# Side-chain replacements in a minibinder against an EthD domain-containing protein

The site on this EthD domain-containing protein posed a mixed chemical problem. Aromatic and aliphatic side chains lay beside charged helical residues, glycines and a polar loop, so a 75-residue helical minibinder had to cover nonpolar surface while accommodating groups that normally bond to water.

Target sequence: MTYTVTVLYPNEVEAKYNYEYYLSHHMPLVDKHWKKYNLQGWNVLKFGPGPTEDRIPYSFGCTLFFEDERAVKRAFEGPEAGDVLGDIENFSNKQPSFLFGEQIGTGGSVGGD

Starting binder sequence: DLEAEMEAFAENANEDEVFRFFLRNFFRFYRFIRRMARAESGGESSEEVEAKVAEAFRSYMRLFRRLMRRVRARQ

Predicted structure:
Amino acid sequence: MTYTVTVLYPNEVEAKYNYEYYLSHHMPLVDKHWKKYNLQGWNVLKFGPGPTEDRIPYSFGCTLFFEDERAVKRAFEGPEAGDVLGDIENFSNKQPSFLFGEQIGTGGSVGGD
Amino acid sequence: DLEAEMEAFAENANEDEVFRFFLRNFFRFYRFIRRMARAESGGESSEEVEAKVAEAFRSYMRLFRRLMRRVRARQ
Repeated sequence: MTYTVTVLYPNEVEAKYNYEYYLSHHMPLVDKHWKKYNLQGWNVLKFGPGPTEDRIPYSFGCTLFFEDERAVKRAFEGPEAGDVLGDIENFSNKQPSFLFGEQIGTGGSVGGD
Repeated sequence: DLEAEMEAFAENANEDEVFRFFLRNFFRFYRFIRRMARAESGGESSEEVEAKVAEAFRSYMRLFRRLMRRVRARQ
């Protein structure tokens, strides 16, 4: 069953994020290093206040889609994880939050269209 | 000492607890390693300093992997 890791960066006054670096360097680095662990895809979302909320807990993040839970463990325990996690300081001064879980449903086309 | 902190935590932790501890703390550890490496080099960053930081963080990652294996075998 497809297993996901959602990585979220907090929306805080002192937070400083380089989105260009994230999209042009970090995410390609993740894709390059973790493809061998069956990272199947990913997306990036940037959050803004909705029409009903002035506060949002997270500014942006990604979801990584892996073949299964074992693939996620192999990626994080693999020799490449240090380069991936160490690169975070190049675009963020805040520690991300990680949400792990099964993909329990999907539908439609996203990202490409 | 960063290694001593992780080893102490892992003494009585299960696999999920070690993994969670790692994810909650790796960024703080990375920034600490970088701060110490730059201080030893007069406060400026260079390719040599960043290479030392990367190697020190890889050492920390090896410790994480070792601890996960130890905890897994204990269960």

All structures and binding effects described here were computed, and none was measured in an experiment. Each mutant carried replacements in the binder and was compared with the parent sequence, meaning the best design up to that point.

## 1. Phe19Leu, Arg28Glu

With Phe19Leu and Arg28Glu, computed binding went up, and this mutant became the parent sequence. In helix 2, Leu19 still lay against target Phe76 and Phe100 but no longer reached Lys73. Position 28 only grazed target Gln95 in either form. Binder Glu15 also lost its proximity to target Glu77, which may have eased repulsion.

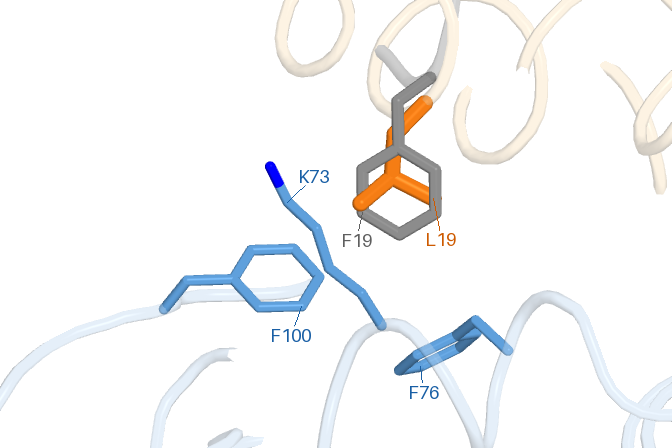
Phe19Leu, with the old side chain in gray, the new one in orange, and target Lys73, Phe76 and Phe100 in blue. Here and below, any dashes link polar atoms that lie close in one sampled model; the text counts only contacts that most of the models share.

## 2. Leu23Met, Tyr30Asp, Arg34Asn, Met68Arg

The mutant carrying Leu23Met, Tyr30Asp, Arg34Asn and Met68Arg scored far below the parent sequence. It could not be placed reliably on the target. Binder Tyr30 and Arg34 had both engaged target Glu89, so removing a salt bridge while adding an acid nearby was a plausible cost.

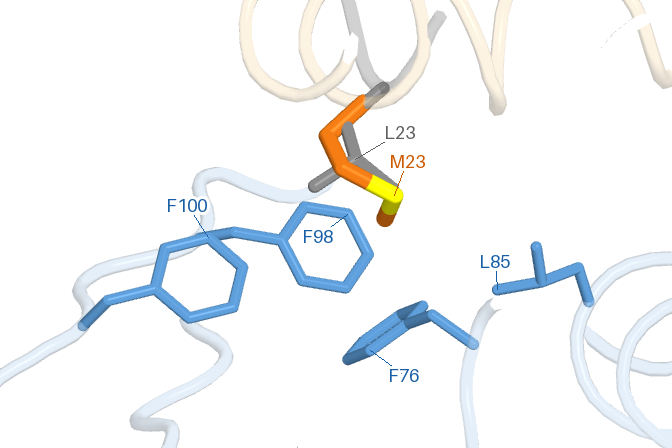
Leu23Met, overlaid on the parent's pose, with target Phe76, Leu85, Phe98 and Phe100.

## 3. Leu23Ala, Met61Phe

Leu23Ala with Met61Phe made the design far less likely to bind, by the model. No dependable pose emerged. Binder Leu23 had covered target Phe76, Phe98 and Phe100, while Met61, in helix 3, had rested on target Ala81 and Gly82. A rigid ring may have fitted poorly so near the target backbone, although the two replacements were not separated.

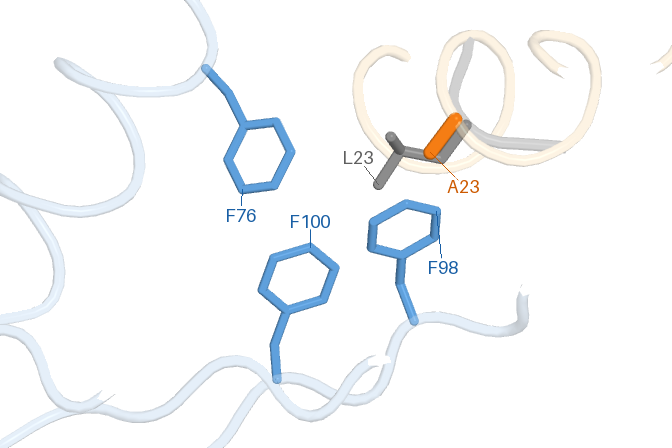
Leu23Ala, superimposed on the parent's pose, with target Phe76, Phe98 and Phe100.

## 4. Leu19Tyr, Arg24Met, Arg31Met, Arg34Phe

Computed binding fell steeply with Leu19Tyr, Arg24Met, Arg31Met and Arg34Phe. The binder's placement was uncertain, but the mutant lacked both arginines that had paired with target Glu89, which may have left that carboxylate uncompensated.

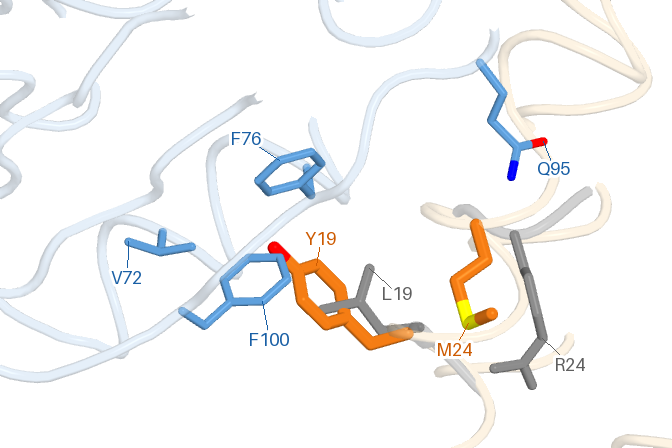
Leu19Tyr and Arg24Met, overlaid on the parent's pose, with target Val72, Phe76, Gln95 and Phe100.

## 5. Phe27Tyr, Tyr30Gln, Phe57Arg

Phe27Tyr, Tyr30Gln and Phe57Arg strengthened the modelled interaction and were carried forward. Tyr27 kept the ring's packing and added hydrogen bonds to the target backbone at Ser92 and Lys94. Where aromatic rings had only packed, Gln30 now bonded to the target's Gly86 backbone and Glu89, and Arg57 bonded to the target's Gly82 backbone and formed a salt bridge with its Asp83. Together they appeared to supply partners for exposed polar groups.

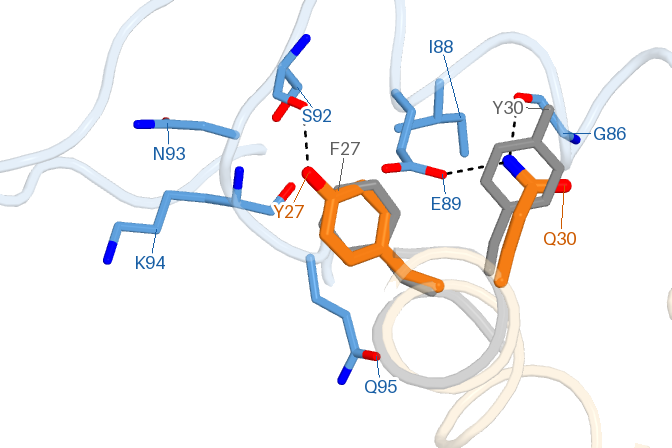
Phe27Tyr and Tyr30Gln with target Gly86, Glu89, Ser92 and Lys94.

## 6. Leu19Phe, Phe26Tyr

The Leu19Phe and Phe26Tyr mutant scored far below the parent sequence. Phe19 regained target Lys73, and Tyr26 added a hydrogen bond to the backbone of target Gly82, while binder Leu23 lost target Leu85. The new bond may not have repaid the cost of burying a hydroxyl, though Phe19 could also have contributed.

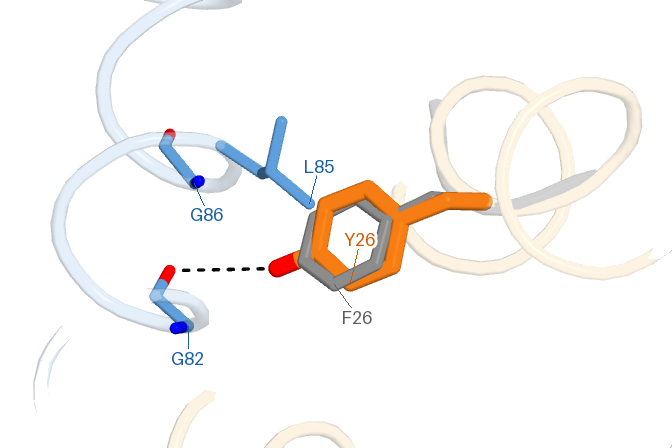
Phe26Tyr beside target Gly82, Leu85 and Gly86.

## 7. Asp16Trp, Phe22Ile, Phe64Ile

Computed binding went down with Asp16Trp, Phe22Ile and Phe64Ile. Trp16 traded a salt bridge to target Lys73 for broad packing from target Tyr3 to Phe100 and a hydrogen bond to target Glu69. Neither isoleucine kept the contact its phenylalanine had made, with target Leu85 and Glu77 respectively, and these losses may have outweighed the gain.

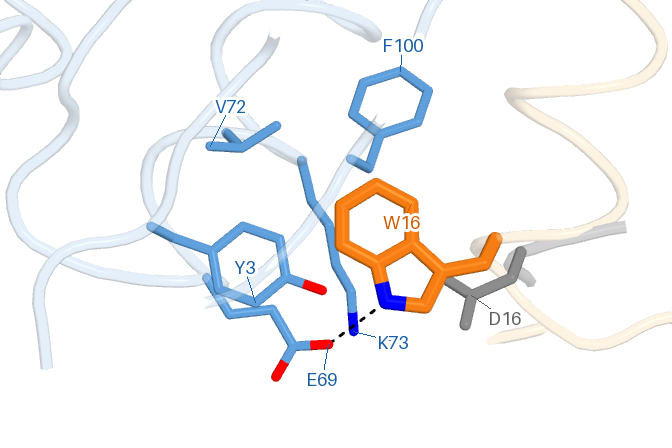
Asp16Trp with target Tyr3, Glu69, Val72, Lys73 and Phe100.

## 8. Glu15Leu, Arg31Ser, Arg65Glu, Met68Ser

By the model, Glu15Leu, Arg31Ser, Arg65Glu and Met68Ser made binding much less likely. No trustworthy complex was obtained. The replacements removed an acidic partner of target Lys73 and put an acid where binder Arg65 had met target Glu77, suggesting a poorer match of charges.

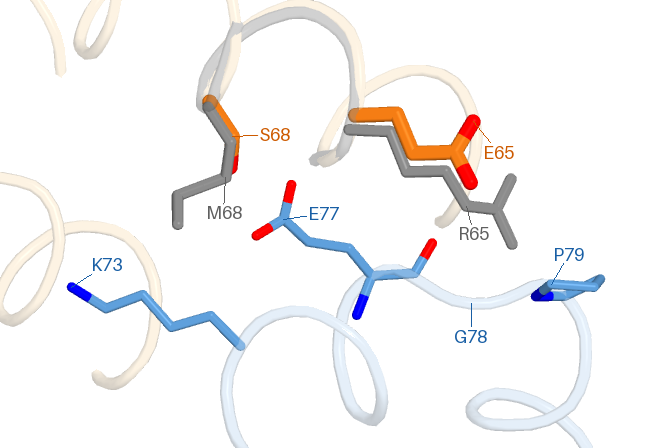
Arg65Glu and Met68Ser, placed on the parent's pose, with target Lys73, Glu77, Gly78 and Pro79.

## 9. Arg35Ala, Glu44Asp

Arg35Ala and Glu44Asp left computed binding essentially unchanged and were not kept. Neither position, one in helix 2 and one in a loop, touched the target consistently before or after.

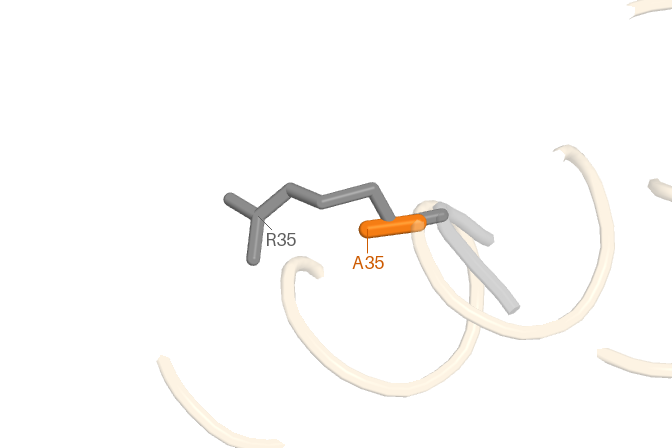
Arg35Ala, with no target residue near enough to draw.

## 10. Tyr27Arg, Gln30Gly, Met61Ser

The modelled interaction became much weaker with Tyr27Arg, Gln30Gly and Met61Ser. Arg27 still bonded to target Ser92 but lost the target's Ile88, Glu89 and Lys94 backbone bond. Gly30 made no lasting contact, and Ser61 only brushed target Gly82, so packing and hydrogen bonding thinned together.

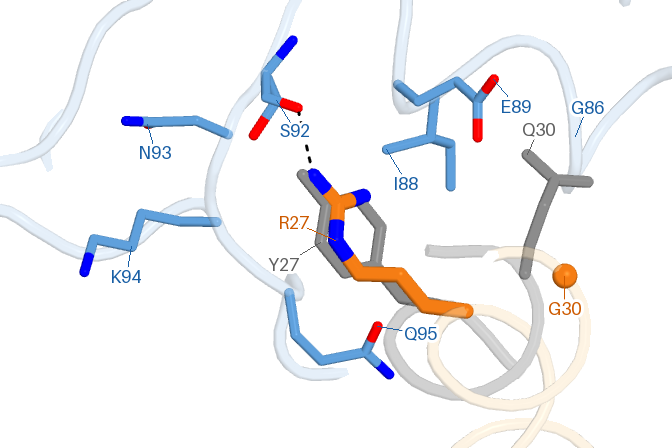
Tyr27Arg and Gln30Gly with target Gly86, Ile88, Glu89, Ser92 and Lys94.

## 11. Asp16Glu, Leu23Ile, Tyr27Val, Met68Asn

Asp16Glu, Leu23Ile, Tyr27Val and Met68Asn gave a mutant that scored far below the parent sequence. Val27 reached only target Ile88 and Gln95, without the tyrosine's hydrogen bonds. Glu16 lost the salt bridge to target Lys73, and Ile23 lost target Phe100. A hydrogen bond from Asn68 to target Glu77 apparently did not compensate.

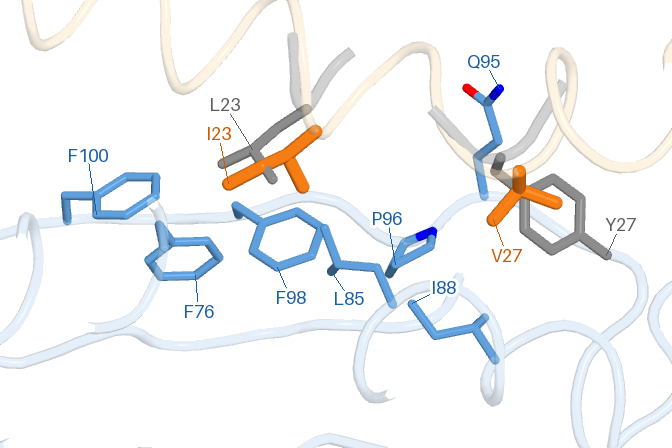
Tyr27Val and Leu23Ile with target Phe76, Ile88, Gln95, Phe98 and Phe100.

## 12. Leu19Phe, Tyr27Phe, Met61Leu

With Leu19Phe, Tyr27Phe and Met61Leu, computed binding dropped sharply. Phe27 preserved the ring's packing but could not bond to the backbone of target Ser92 and Lys94. This suggested a role for the hydroxyl without isolating it, since Leu61 lost target Gly82 and the bulkier Phe19 again reached target Lys73.

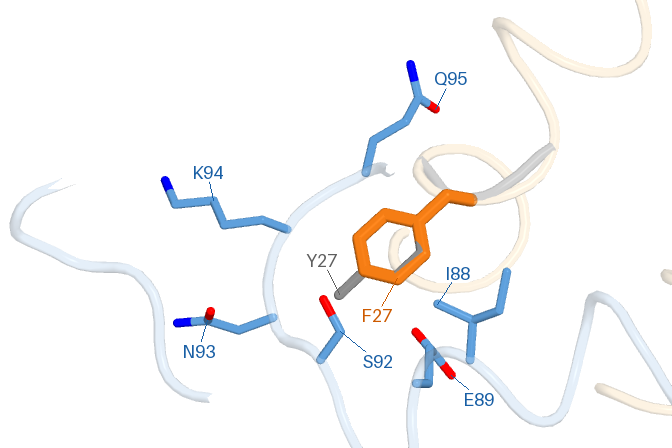
Tyr27Phe with target Ile88, Glu89 and Ser92 through Gln95.

## 13. Arg57Ser, Met61Thr

Arg57Ser and Met61Thr greatly weakened the modelled interaction. Both shorter side chains lost their hold on the target's Ala81 to Asp83 stretch, including the salt bridge. Binder Gln30 also lost its hydrogen bonds, suggesting that these helix 3 contacts helped to seat helix 2.

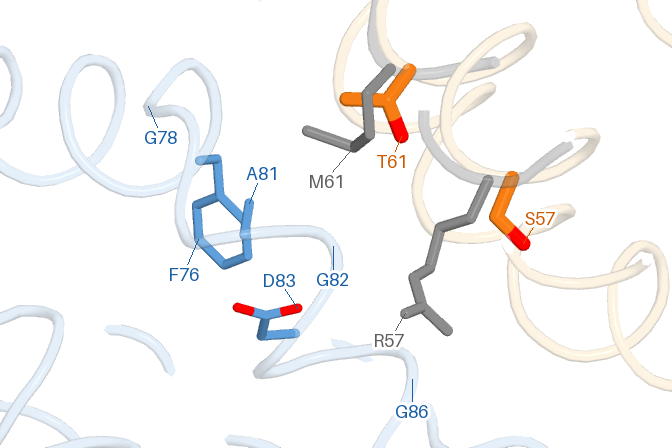
Met61Thr and Arg57Ser with target Ala81, Gly82, Asp83 and Gly86.

## 14. Leu23Ala, Arg24Asn, Ala54Leu, Tyr60Phe

The mutant combining Leu23Ala, Arg24Asn, Ala54Leu and Tyr60Phe scored above the parent sequence and replaced it. Ala23 gave up target Phe76 and Leu85 but kept Phe98 and Phe100. Asn24 retained a backbone bond to target Gln95 and newly packed against target Phe98, bonding to its backbone. Positions 54 and 60 stayed off the interface.

Binder Arg20 and Tyr27 gained contacts too, so smaller side chains may have let helix 2 settle nearer the target strand. Alanine at 23 was thus tolerated here, implying that mutant 3 suffered from Phe61 or from lacking these accompanying replacements.

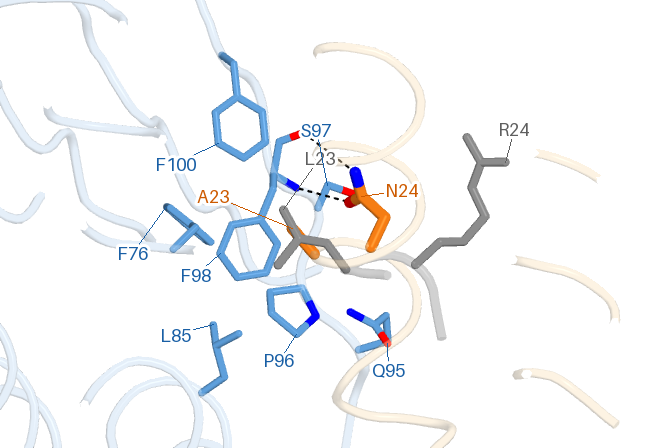
Leu23Ala and Arg24Asn with target Phe76, Leu85, Gln95, Phe98 and Phe100.

## 15. Asp16Tyr, Phe22Ile, Arg57Ile

With Asp16Tyr, Phe22Ile and Arg57Ile, the design was less likely to bind, by the model. Tyr16 lay against target Tyr3, Glu69 and Lys73, but the salt bridges from positions 16 and 57 disappeared, and Ile22 again missed target Leu85. As in mutant 7, a ring at 16 did not appear to offset losses elsewhere.

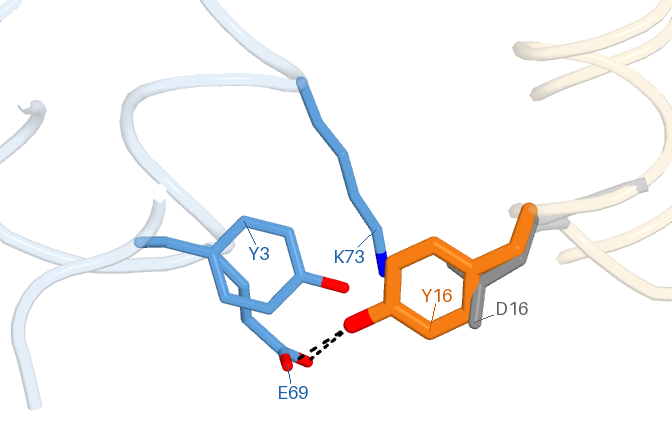
Asp16Tyr beside target Tyr3, Glu69 and Lys73.

## 16. Phe29Leu, Phe32Ser, Ser46Asp

Phe29Leu, Phe32Ser and Ser46Asp scored about level with the parent sequence, which was retained. None of these positions had a persistent target contact in either form.

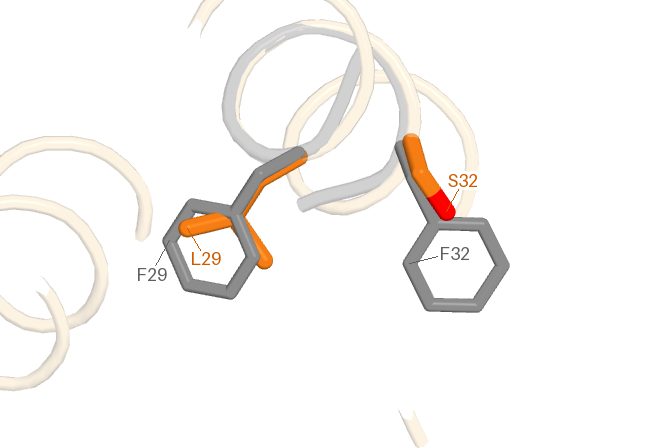
Phe29Leu and Phe32Ser, with no target residue within drawing range.

## 17. Arg20Ala, Phe29Leu, Glu48Gln

Computed binding hardly moved with Arg20Ala, Phe29Leu and Glu48Gln, and the parent sequence stood. Ala20 still touched target Phe100, suggesting that this contact did not need a long, charged side chain. The other two positions remained away from the target.

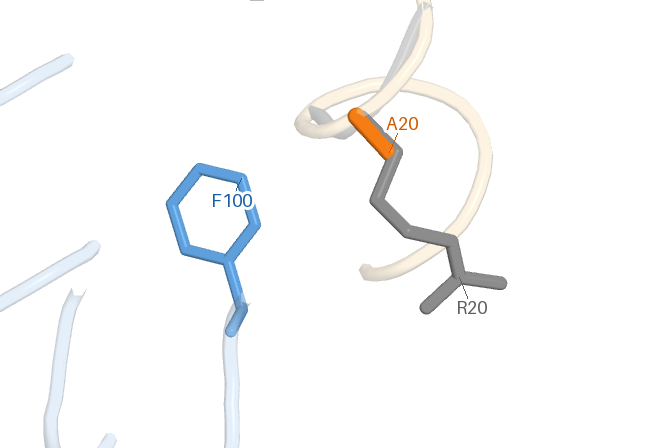
Arg20Ala beside target Phe100.

## The resulting design and its interface

Mutant 14 was the best design overall. It combined the replacements of mutants 1, 5 and 14, scored far above the starting binder and had a confidently predicted interface.

Final binder sequence: DLEAEMEAFAENANEDEVLRFFANNFYEFQRFIRRMARAESGGESSEEVEAKVLEARRSFMRLFRRLMRRVRARQ

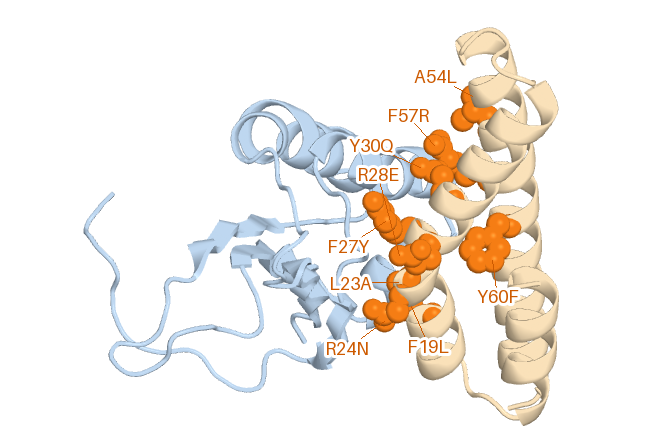
The final complex, with the target in pale blue, the binder in pale orange and side chains that differ from the start as orange spheres.

The predictions favored a nonpolar center on helix 2, with Leu19 and Ala23 against the target's phenylalanines and with Phe22 and Phe26 against its Leu85. Around this center they favored side chains able to hydrogen-bond to target backbone: Asn24, Tyr27 and Gln30, together with Arg57 on helix 3, beside a flexible Met61. Complementary charges lined the rim, where binder Glu15 and Asp16 met target Lys73, and binder Arg34, Arg57 and Arg72 met target Glu89, Asp83 and Glu77, respectively.

The predictions disfavored mutants that replaced Tyr27, Arg57 or Met61, put a ring at 19, isoleucine at 22 or tyrosine at 26, or set acids opposite target Glu77 or Glu89. Because every mutant carried several replacements, these preferences for individual positions remained inferences.